# A minibinder against an actinomycete carrier domain

The surface this binder covered was a largely nonpolar patch of helix and loop, edged with acidic and polar side chains, on a carrier domain-containing protein from Actinomycetes. All structures and outcomes here came from a structural model and remain unverified predictions.

The target: MHTWDQRFESLLRAVLHDLPDDQQLTADLDTRAAGLTSLAAVDLLLNIEAAYGISIPEDLLKFESFRTPGALWSLVSLVVDRAADTDIANR

The starting minibinder: SIEEIVEEFFEYLKSDENASVFSIIYKKVENNEKLYEELEKKLVKAMEEFVKEHPDDEEEEFDEEFIKMLYKVLRSFLEEVKKLQ

In silico complex, binder last:
Amino acid sequence: MHTWDQRFESLLRAVLHDLPDDQQLTADLDTRAAGLTSLAAVDLLLNIEAAYGISIPEDLLKFESFRTPGALWSLVSLVVDRAADTDIANR
Amino acid sequence: SIEEIVEEFFEYLKSDENASVFSIIYKKVENNEKLYEELEKKLVKAMEEFVKEHPDDEEEEFDEEFIKMLYKVLRSFLEEVKKLQ
Repeated sequence: MHTWDQRFESLLRAVLHDLPDDQQLTADLDTRAAGLTSLAAVDLLLNIEAAYGISIPEDLLKFESFRTPGALWSLVSLVVDRAADTDIANR
Repeated sequence: SIEEIVEEFFEYLKSDENASVFSIIYKKVENNEKLYEELEKKLVKAMEEFVKEHPDDEEEEFDEEFIKMLYKVLRSFLEEVKKLQ
């Protein structure tokens, strides 16, 4: 069971060109083996930012964040939560 | 060469039309020669700096620093384009 929504799934599948449509996108899938390139990763990042209304800091862009879908979702969730926490802290 | 890398990037931009931020970038520049040249100039400058800082023959299939560089250039360009609207 994975925790991301269909939106994340669709965005990630769009850049994993070597992942067959009938293969499950699992949290521990090796994204590089599924065809993720550096150029496609940038495309993915920009689409994620647009979809979730977030801005991912450059210093969080690490190889480990892109290695699996689970790691990438954790990064996205972290950034979403930081935006929410900042709002709460500023009350 | 840098020119070949930049040409490959523009070909990637136009490879899919509707759902990608890259496709949106291409649609904005394809009919605006000044924006196209501005993006190309930003890319060339960034690539020149990247090559200078990263002696390259050691290939990583996934280059973290290249991703950061390109992401920064494109995000900056998109912000500039939004202001022109």

The binder's fourth helix ran along the target's Ser38, Val42, Leu46 and Leu61, while its second helix met the target's Asp43 and Asn47. Each step mutated the best design so far, called the reference, and was compared with it.

## The fourth helix and its neighbours

The first step, Glu64→Gln + Ile67→Leu + Lys68→Gln, lowered predicted affinity. The binder's Gln64 lost glutamate's hydrogen bond to the backbone of target Phe63, and its Leu67 left target Ser38 and Ala41 for Phe63 and Phe66. Binder Gln68 gained backbone hydrogen bonds to target Glu58 and Leu61, apparently too little compensation.

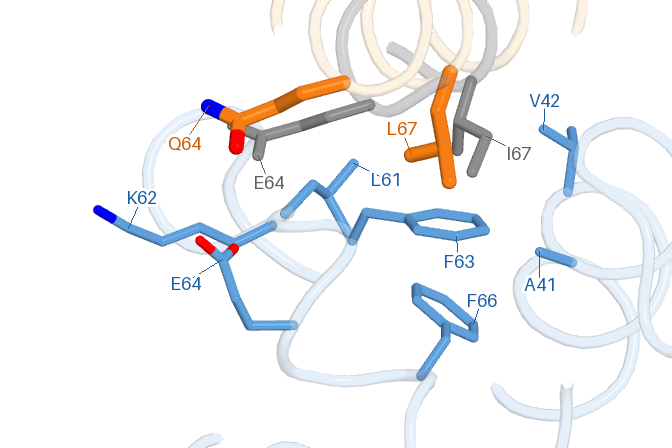
Ile67→Leu and Glu64→Gln near target Val42, Phe63 and Phe66, with old side chains gray, new ones orange and target residues blue. In every panel, a dashed line is a polar contact in that particular model; the description keeps to bonds found in a majority of the models.

Tyr12→Ala + Tyr71→His outperformed the start in silico and became the reference. The binder's Ala12 gave up packing on target Ala40 and Asp43 and only grazed Leu39. Its His71 kept tyrosine's contacts with target Leu45, Leu46 and Leu61, and hydrogen-bonded to Glu49 and Glu58. A compact polar ring may suit this meeting of leucines and acids, though neither mutation was tried alone.

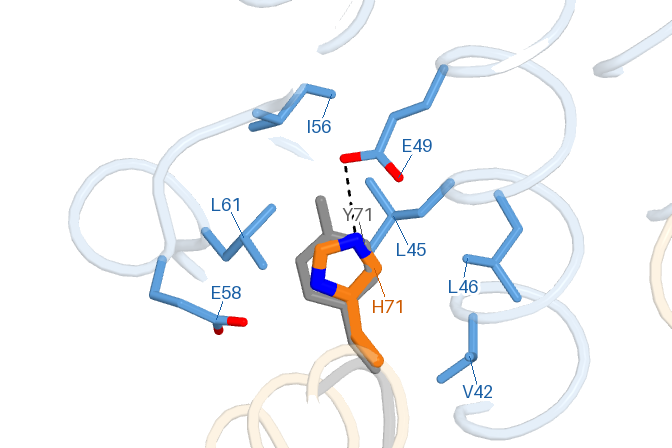
Tyr71→His among target Leu45, Leu46, Glu49, Glu58 and Leu61.

## The helix around target Val42

For Phe22→Arg + Leu70→Trp, the predicted effect was strongly negative. The binder's Phe22 had lain against target Leu39, Val42 and Asp43, whereas arginine found no lasting partner, even with an acid nearby. Binder Trp70 reached only target Val42, as leucine had. Losing the ring's nonpolar cover was a plausible cost.

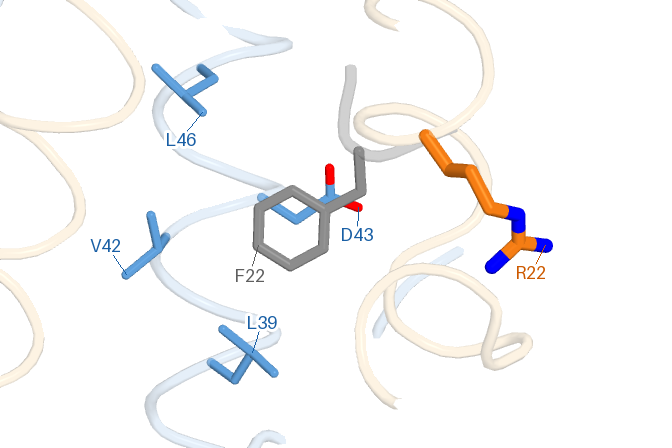
Phe22→Arg beside target Leu39, Val42, Asp43 and Leu46.

Ser20→Trp + Phe22→Tyr + Glu64→Trp + Leu74→Phe underperformed badly in silico. Neither Trp20 nor Tyr22 of the binder held on to the target. Its Trp64 spread over target residues 61 to 63 and Phe66 but lost the backbone hydrogen bond, and its Phe74 added target Val42. Extra aromatic packing did not rescue the design.

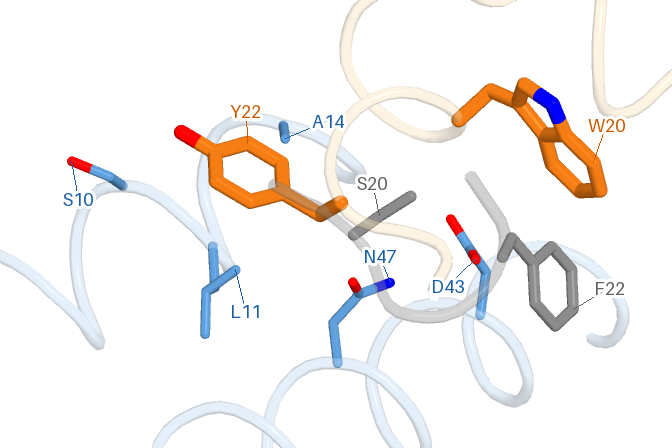
Phe22→Tyr and Ser20→Trp, with the old binder laid onto the new pose, showing target Ser10, Leu11, Ala14, Asp43 and Asn47.

Predicted affinity was much lower with Ser20→Asn + Leu70→Asn + Lys72→Met. The binder's Asn20 gained a hydrogen bond to target Asp43, and its Met72 settled against target Glu58. The contacts did not explain the drop, although binder Asn70 put a polar amide against the target's Val42, which cannot offer it a side-chain hydrogen bond.

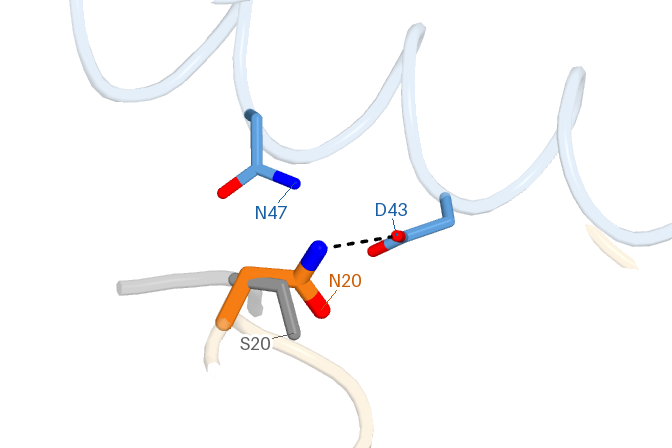
Ser20→Asn next to target Asp43 and Asn47.

Phe9→Trp + Phe66→Pro + His71→Phe + Leu74→Ile had a large negative predicted effect. The model could not place this binder reliably, so its contacts were unknown. Proline may have disturbed the helix where binder Phe66 had covered target Ser38 and Leu39, and phenylalanine could not supply His71's hydrogen bonds to the target's glutamates.

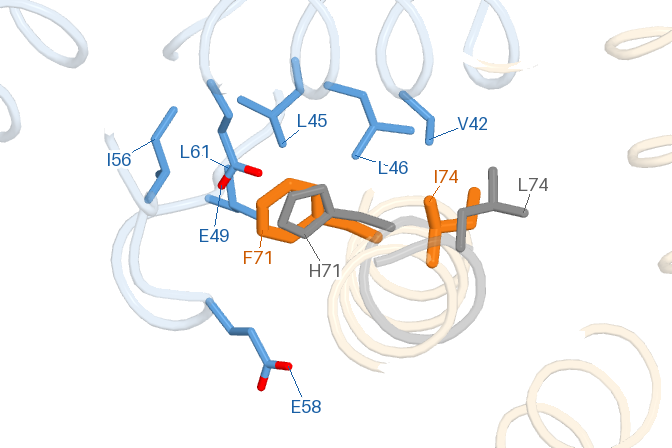
His71→Phe and Leu74→Ile with target Leu45, Leu46, Glu49 and Leu61.

Glu61→Arg + Leu70→Phe + Leu74→Asn underperformed in silico. The binder's position 61 lost its backbone hydrogen bonds to target Ser38, and its Asn74 scarcely reached target Leu46, where leucine had packed. Binder Phe70 added target Leu39, and salt bridges formed to target Arg32 and Arg67, but these gains seemed not to cover the losses.

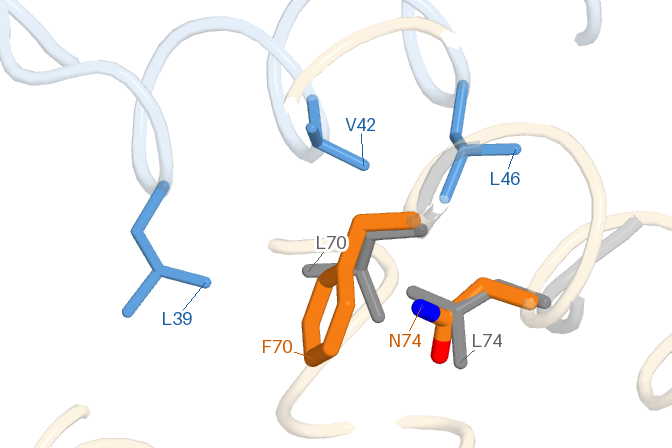
Leu70→Phe and Leu74→Asn facing target Leu39, Val42 and Leu46.

## The rim at target Asp43 and Asn47

Val21→Gln + Lys82→Glu left predicted affinity essentially unchanged, and the reference stood. Like valine, the binder's Gln21 lay on target Leu46 and Asn47, and its backbone now bonded to Asp43 as well as Asn47. Binder position 82 stayed clear of the target.

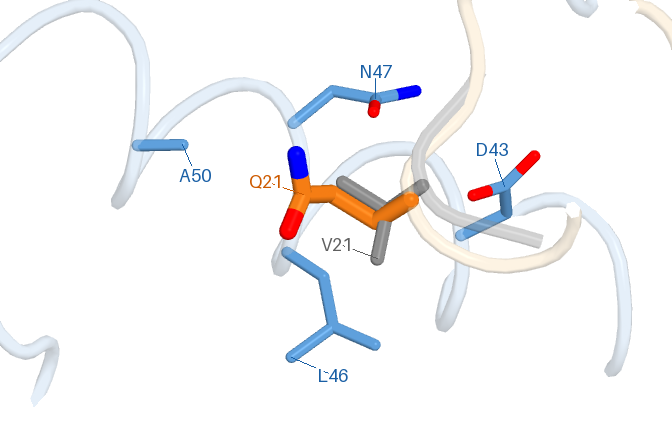
Val21→Gln near target Asp43, Leu46, Asn47 and Ala50.

With Ser20→Trp + Lys68→Thr + Lys72→Met, predicted affinity fell sharply. No dependable pose emerged. Tryptophan may have been too bulky where binder Ser20 had brushed target Asp43 and Asn47, and threonine, a poor helix former, may have been too short to replace binder Lys68 on target Leu61.

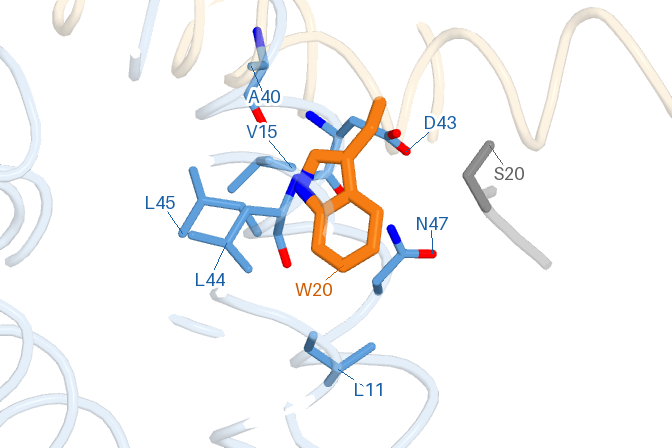
Ser20→Trp, with the variant laid onto the earlier pose, near target Ala40, Asp43, Leu44 and Asn47.

Glu17→Pro + Val21→Ala + Ser23→Gly was neutral in silico and was not kept. Binder positions 17 and 23 made no lasting target contact. The binder's Ala21 still touched target Leu46 and bonded through its backbone to Asp43 and Asn47, suggesting that the main chain mattered more here than the side chain.

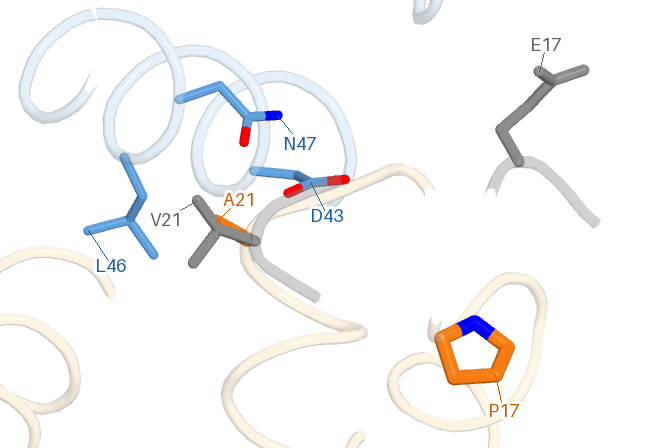
Val21→Ala and Glu17→Pro, with target Asp43, Leu46 and Asn47.

Phe9→Ile + Val21→Gln + Asp63→Ile + Leu74→Met raised predicted affinity, giving a new reference. The binder's Ile63 traded aspartate's backbone hydrogen bond to target Ser38 for nonpolar packing on target Phe63. Binder Gln21 kept valine's contacts, while Ile9 and Met74 only skimmed the target. Elsewhere, binder Ser20 bonded to target Asp43 and binder Glu59 paired with target Arg32. Covering the target's aromatic ring may have helped, but no mutation was isolated.

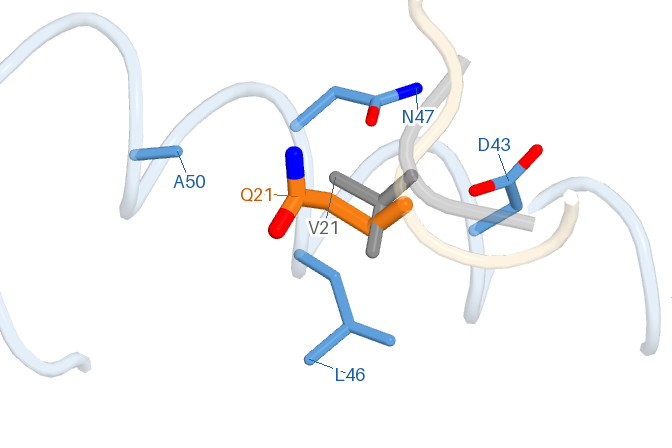
Val21→Gln against target Leu46 and Asn47, with Asp43 and Ala50 nearby.

## Target Glu49, the adjoining loop and the periphery

The predicted effect of Ile9→Asn + Glu64→Ala + Phe66→Tyr + Arg75→Lys was negative. The binder's Ala64 lost target Lys62 and the backbone bond to target Phe63, and its Tyr66 lost target Leu39. Binder Lys75 kept the salt bridge to target Glu49 but bonded to Ser55 instead of the Ile56 backbone. Arginine's broad, branched head may span that acid and loop better.

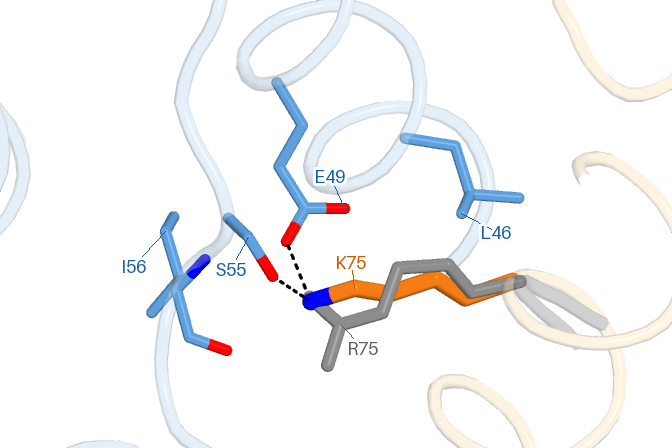
Arg75→Lys among target Leu46, Glu49, Ser55 and Ile56.

Phe22→Leu + Glu60→Asn + Arg75→Tyr fell far below the reference in silico. The binder's placement was uncertain, leaving only the old contacts to reason from. Tyrosine could not keep binder Arg75's salt bridge to target Glu49, and leucine offered less surface than binder Phe22 had spread over target Val42, Asp43 and Leu46.

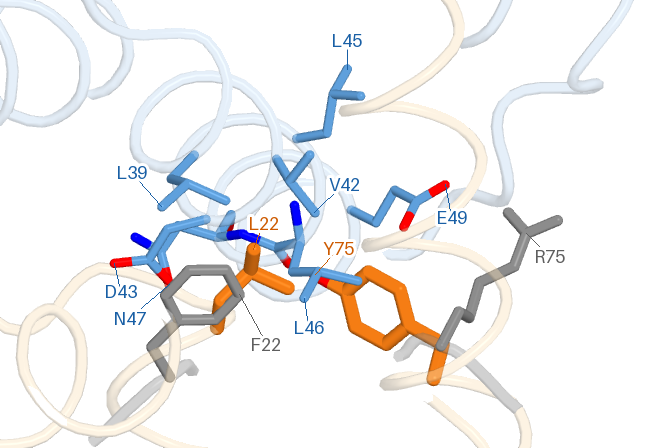
Arg75→Tyr and Phe22→Leu, with the variant laid onto the earlier pose, near target Val42, Asp43, Leu46 and Glu49.

Ala12→Tyr + Pro55→Gly made no appreciable difference to predicted affinity and was not carried forward. The binder's Tyr12 regained target Ala40 and Asp43, while its Gly55 stayed off the interface. That packing therefore looked dispensable, hinting that His71 had driven the gain in the second step.

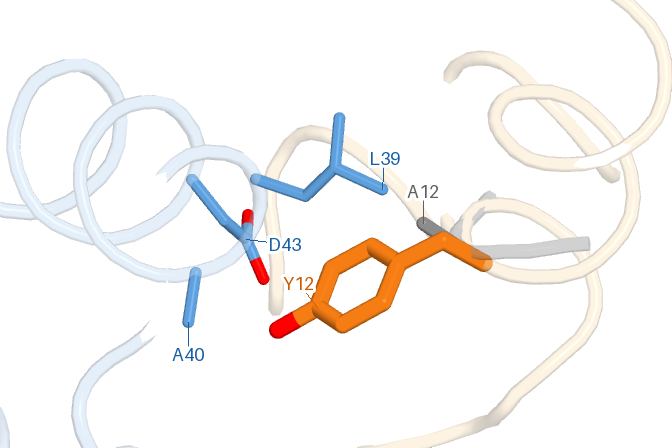
Ala12→Tyr over target Leu39, Ala40 and Asp43.

Predicted affinity was far lower for Glu59→Gln + Leu70→Met + His71→Tyr + Arg75→Trp. The model settled on no convincing arrangement. Two binder charges had gone, those of Glu59 and Arg75, which had paired with target Arg32 and Glu49 respectively. Two larger rings might also have crowded the area around target Glu49.

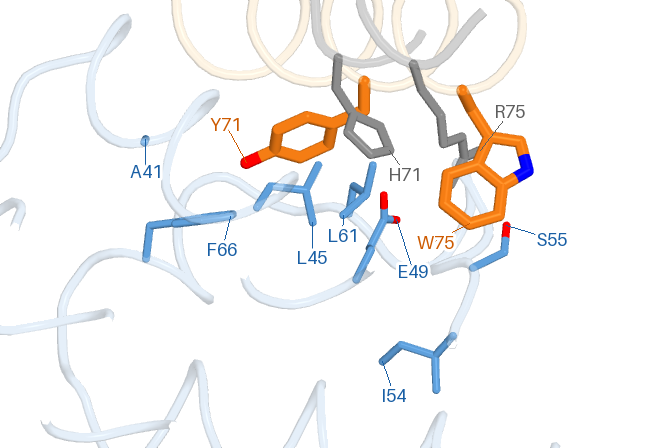
His71→Tyr and Arg75→Trp with target Leu45, Glu49, Ser55 and Leu61.

Gln21→Ala + Phe22→Ala + Arg75→Lys underperformed by a wide margin in silico. The binder's Ala22 kept its backbone bond to target Asp43 but none of the ring's packing, and its Lys75 again missed the target's Ile56 backbone. Since Ala21 had been tolerated earlier and Lys75 had appeared in a milder loss, the missing ring was the leading suspect.

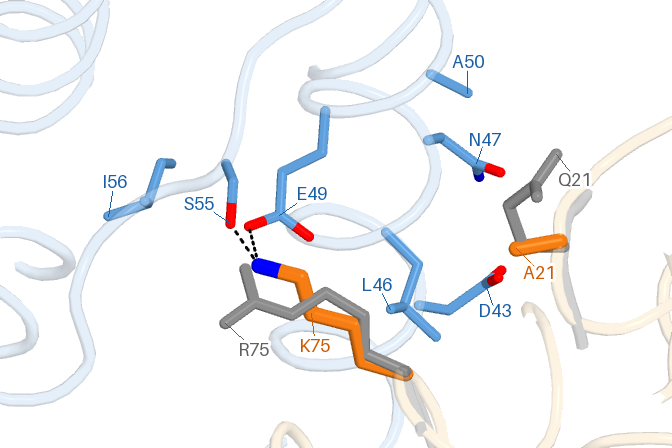
Arg75→Lys and Gln21→Ala near target Leu46, Asn47, Glu49 and Ser55.

Phe22→Tyr + Glu64→Met + Met74→Tyr + Arg75→Lys also had a strongly negative predicted effect. The binder's Tyr22 bonded to the backbone of target Leu39 but left Leu46, while its Met64 and Tyr74 widened their packing. Backbone bonds to target Phe63 and Ile56 vanished, and binder His71 slipped off target Leu61. Broader contact apparently could not replace those specific interactions.

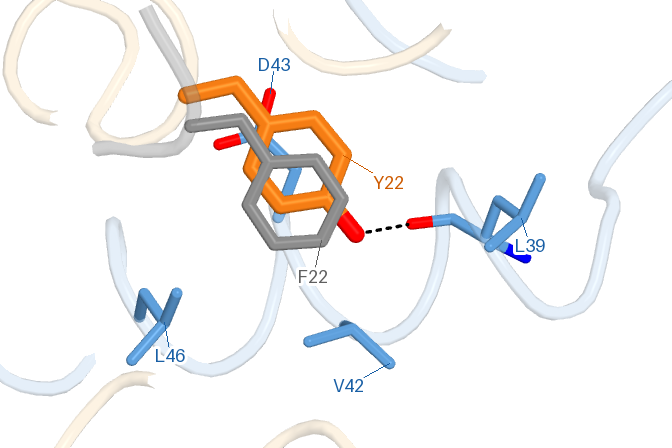
Phe22→Tyr beside target Leu39, Val42, Asp43 and Leu46.

Glu37→Ser + Pro55→Gly + Val81→Ile gave higher predicted affinity and became the reference. None of these binder positions held a target contact before or after, so the interface did not explain the gain. An effect on the binder's own fold was possible.

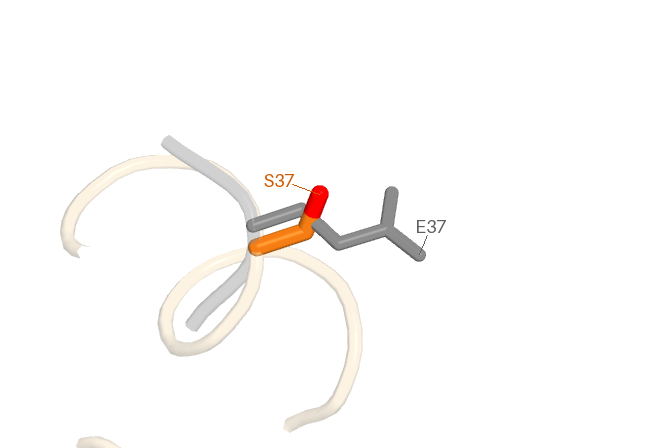
Glu37→Ser, with no target residue near enough to be drawn.

## What the predictions favored

That last design was the best overall and far outperformed the start in silico. It carried Phe9→Ile + Tyr12→Ala + Val21→Gln + Glu37→Ser + Pro55→Gly + Asp63→Ile + Tyr71→His + Leu74→Met + Val81→Ile.

Its sequence: SIEEIVEEIFEALKSDENASQFSIIYKKVENNEKLYSELEKKLVKAMEEFVKEHGDDEEEEFIEEFIKMLHKVMRSFLEEIKKLQ

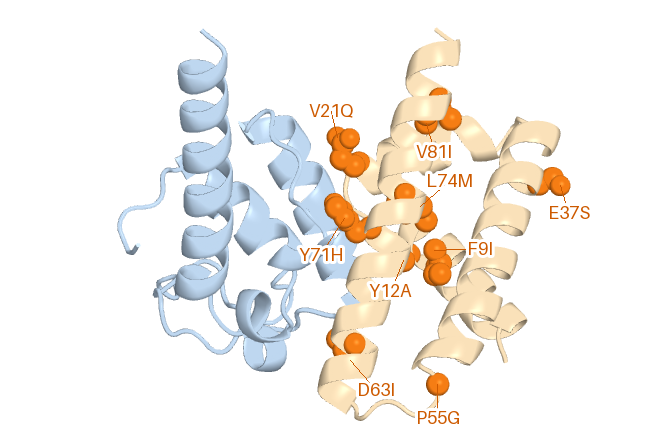
The whole final complex, with the target pale blue, the binder pale orange and side chains that differ from the start as orange spheres.

Because mutations came in groups, the preferences were inferences. The predictions favored nonpolar cover for the target's Val42 and Leu46, chiefly from binder Phe22, with Ile67 and Leu70 also on Val42. Every design that replaced Phe22 did far worse in silico, and every replacement of Leu70 accompanied a loss.

Around that core, the model favored well-placed polar groups: binder His71 and Arg75 at target Glu49, with the arginine also reaching the Ile56 backbone, and binder Glu64 at the backbone of target Phe63. Binder Ile63 and Phe66 added nonpolar contact with target Phe63 and Leu39 respectively, while binder positions 12 and 21 tolerated both small and larger side chains.

The predictions argued against tryptophan at binder position 20, aromatic rings at 74 or 75, proline at 66, and trading the hydrogen bonds to the target's backbone for mere bulk.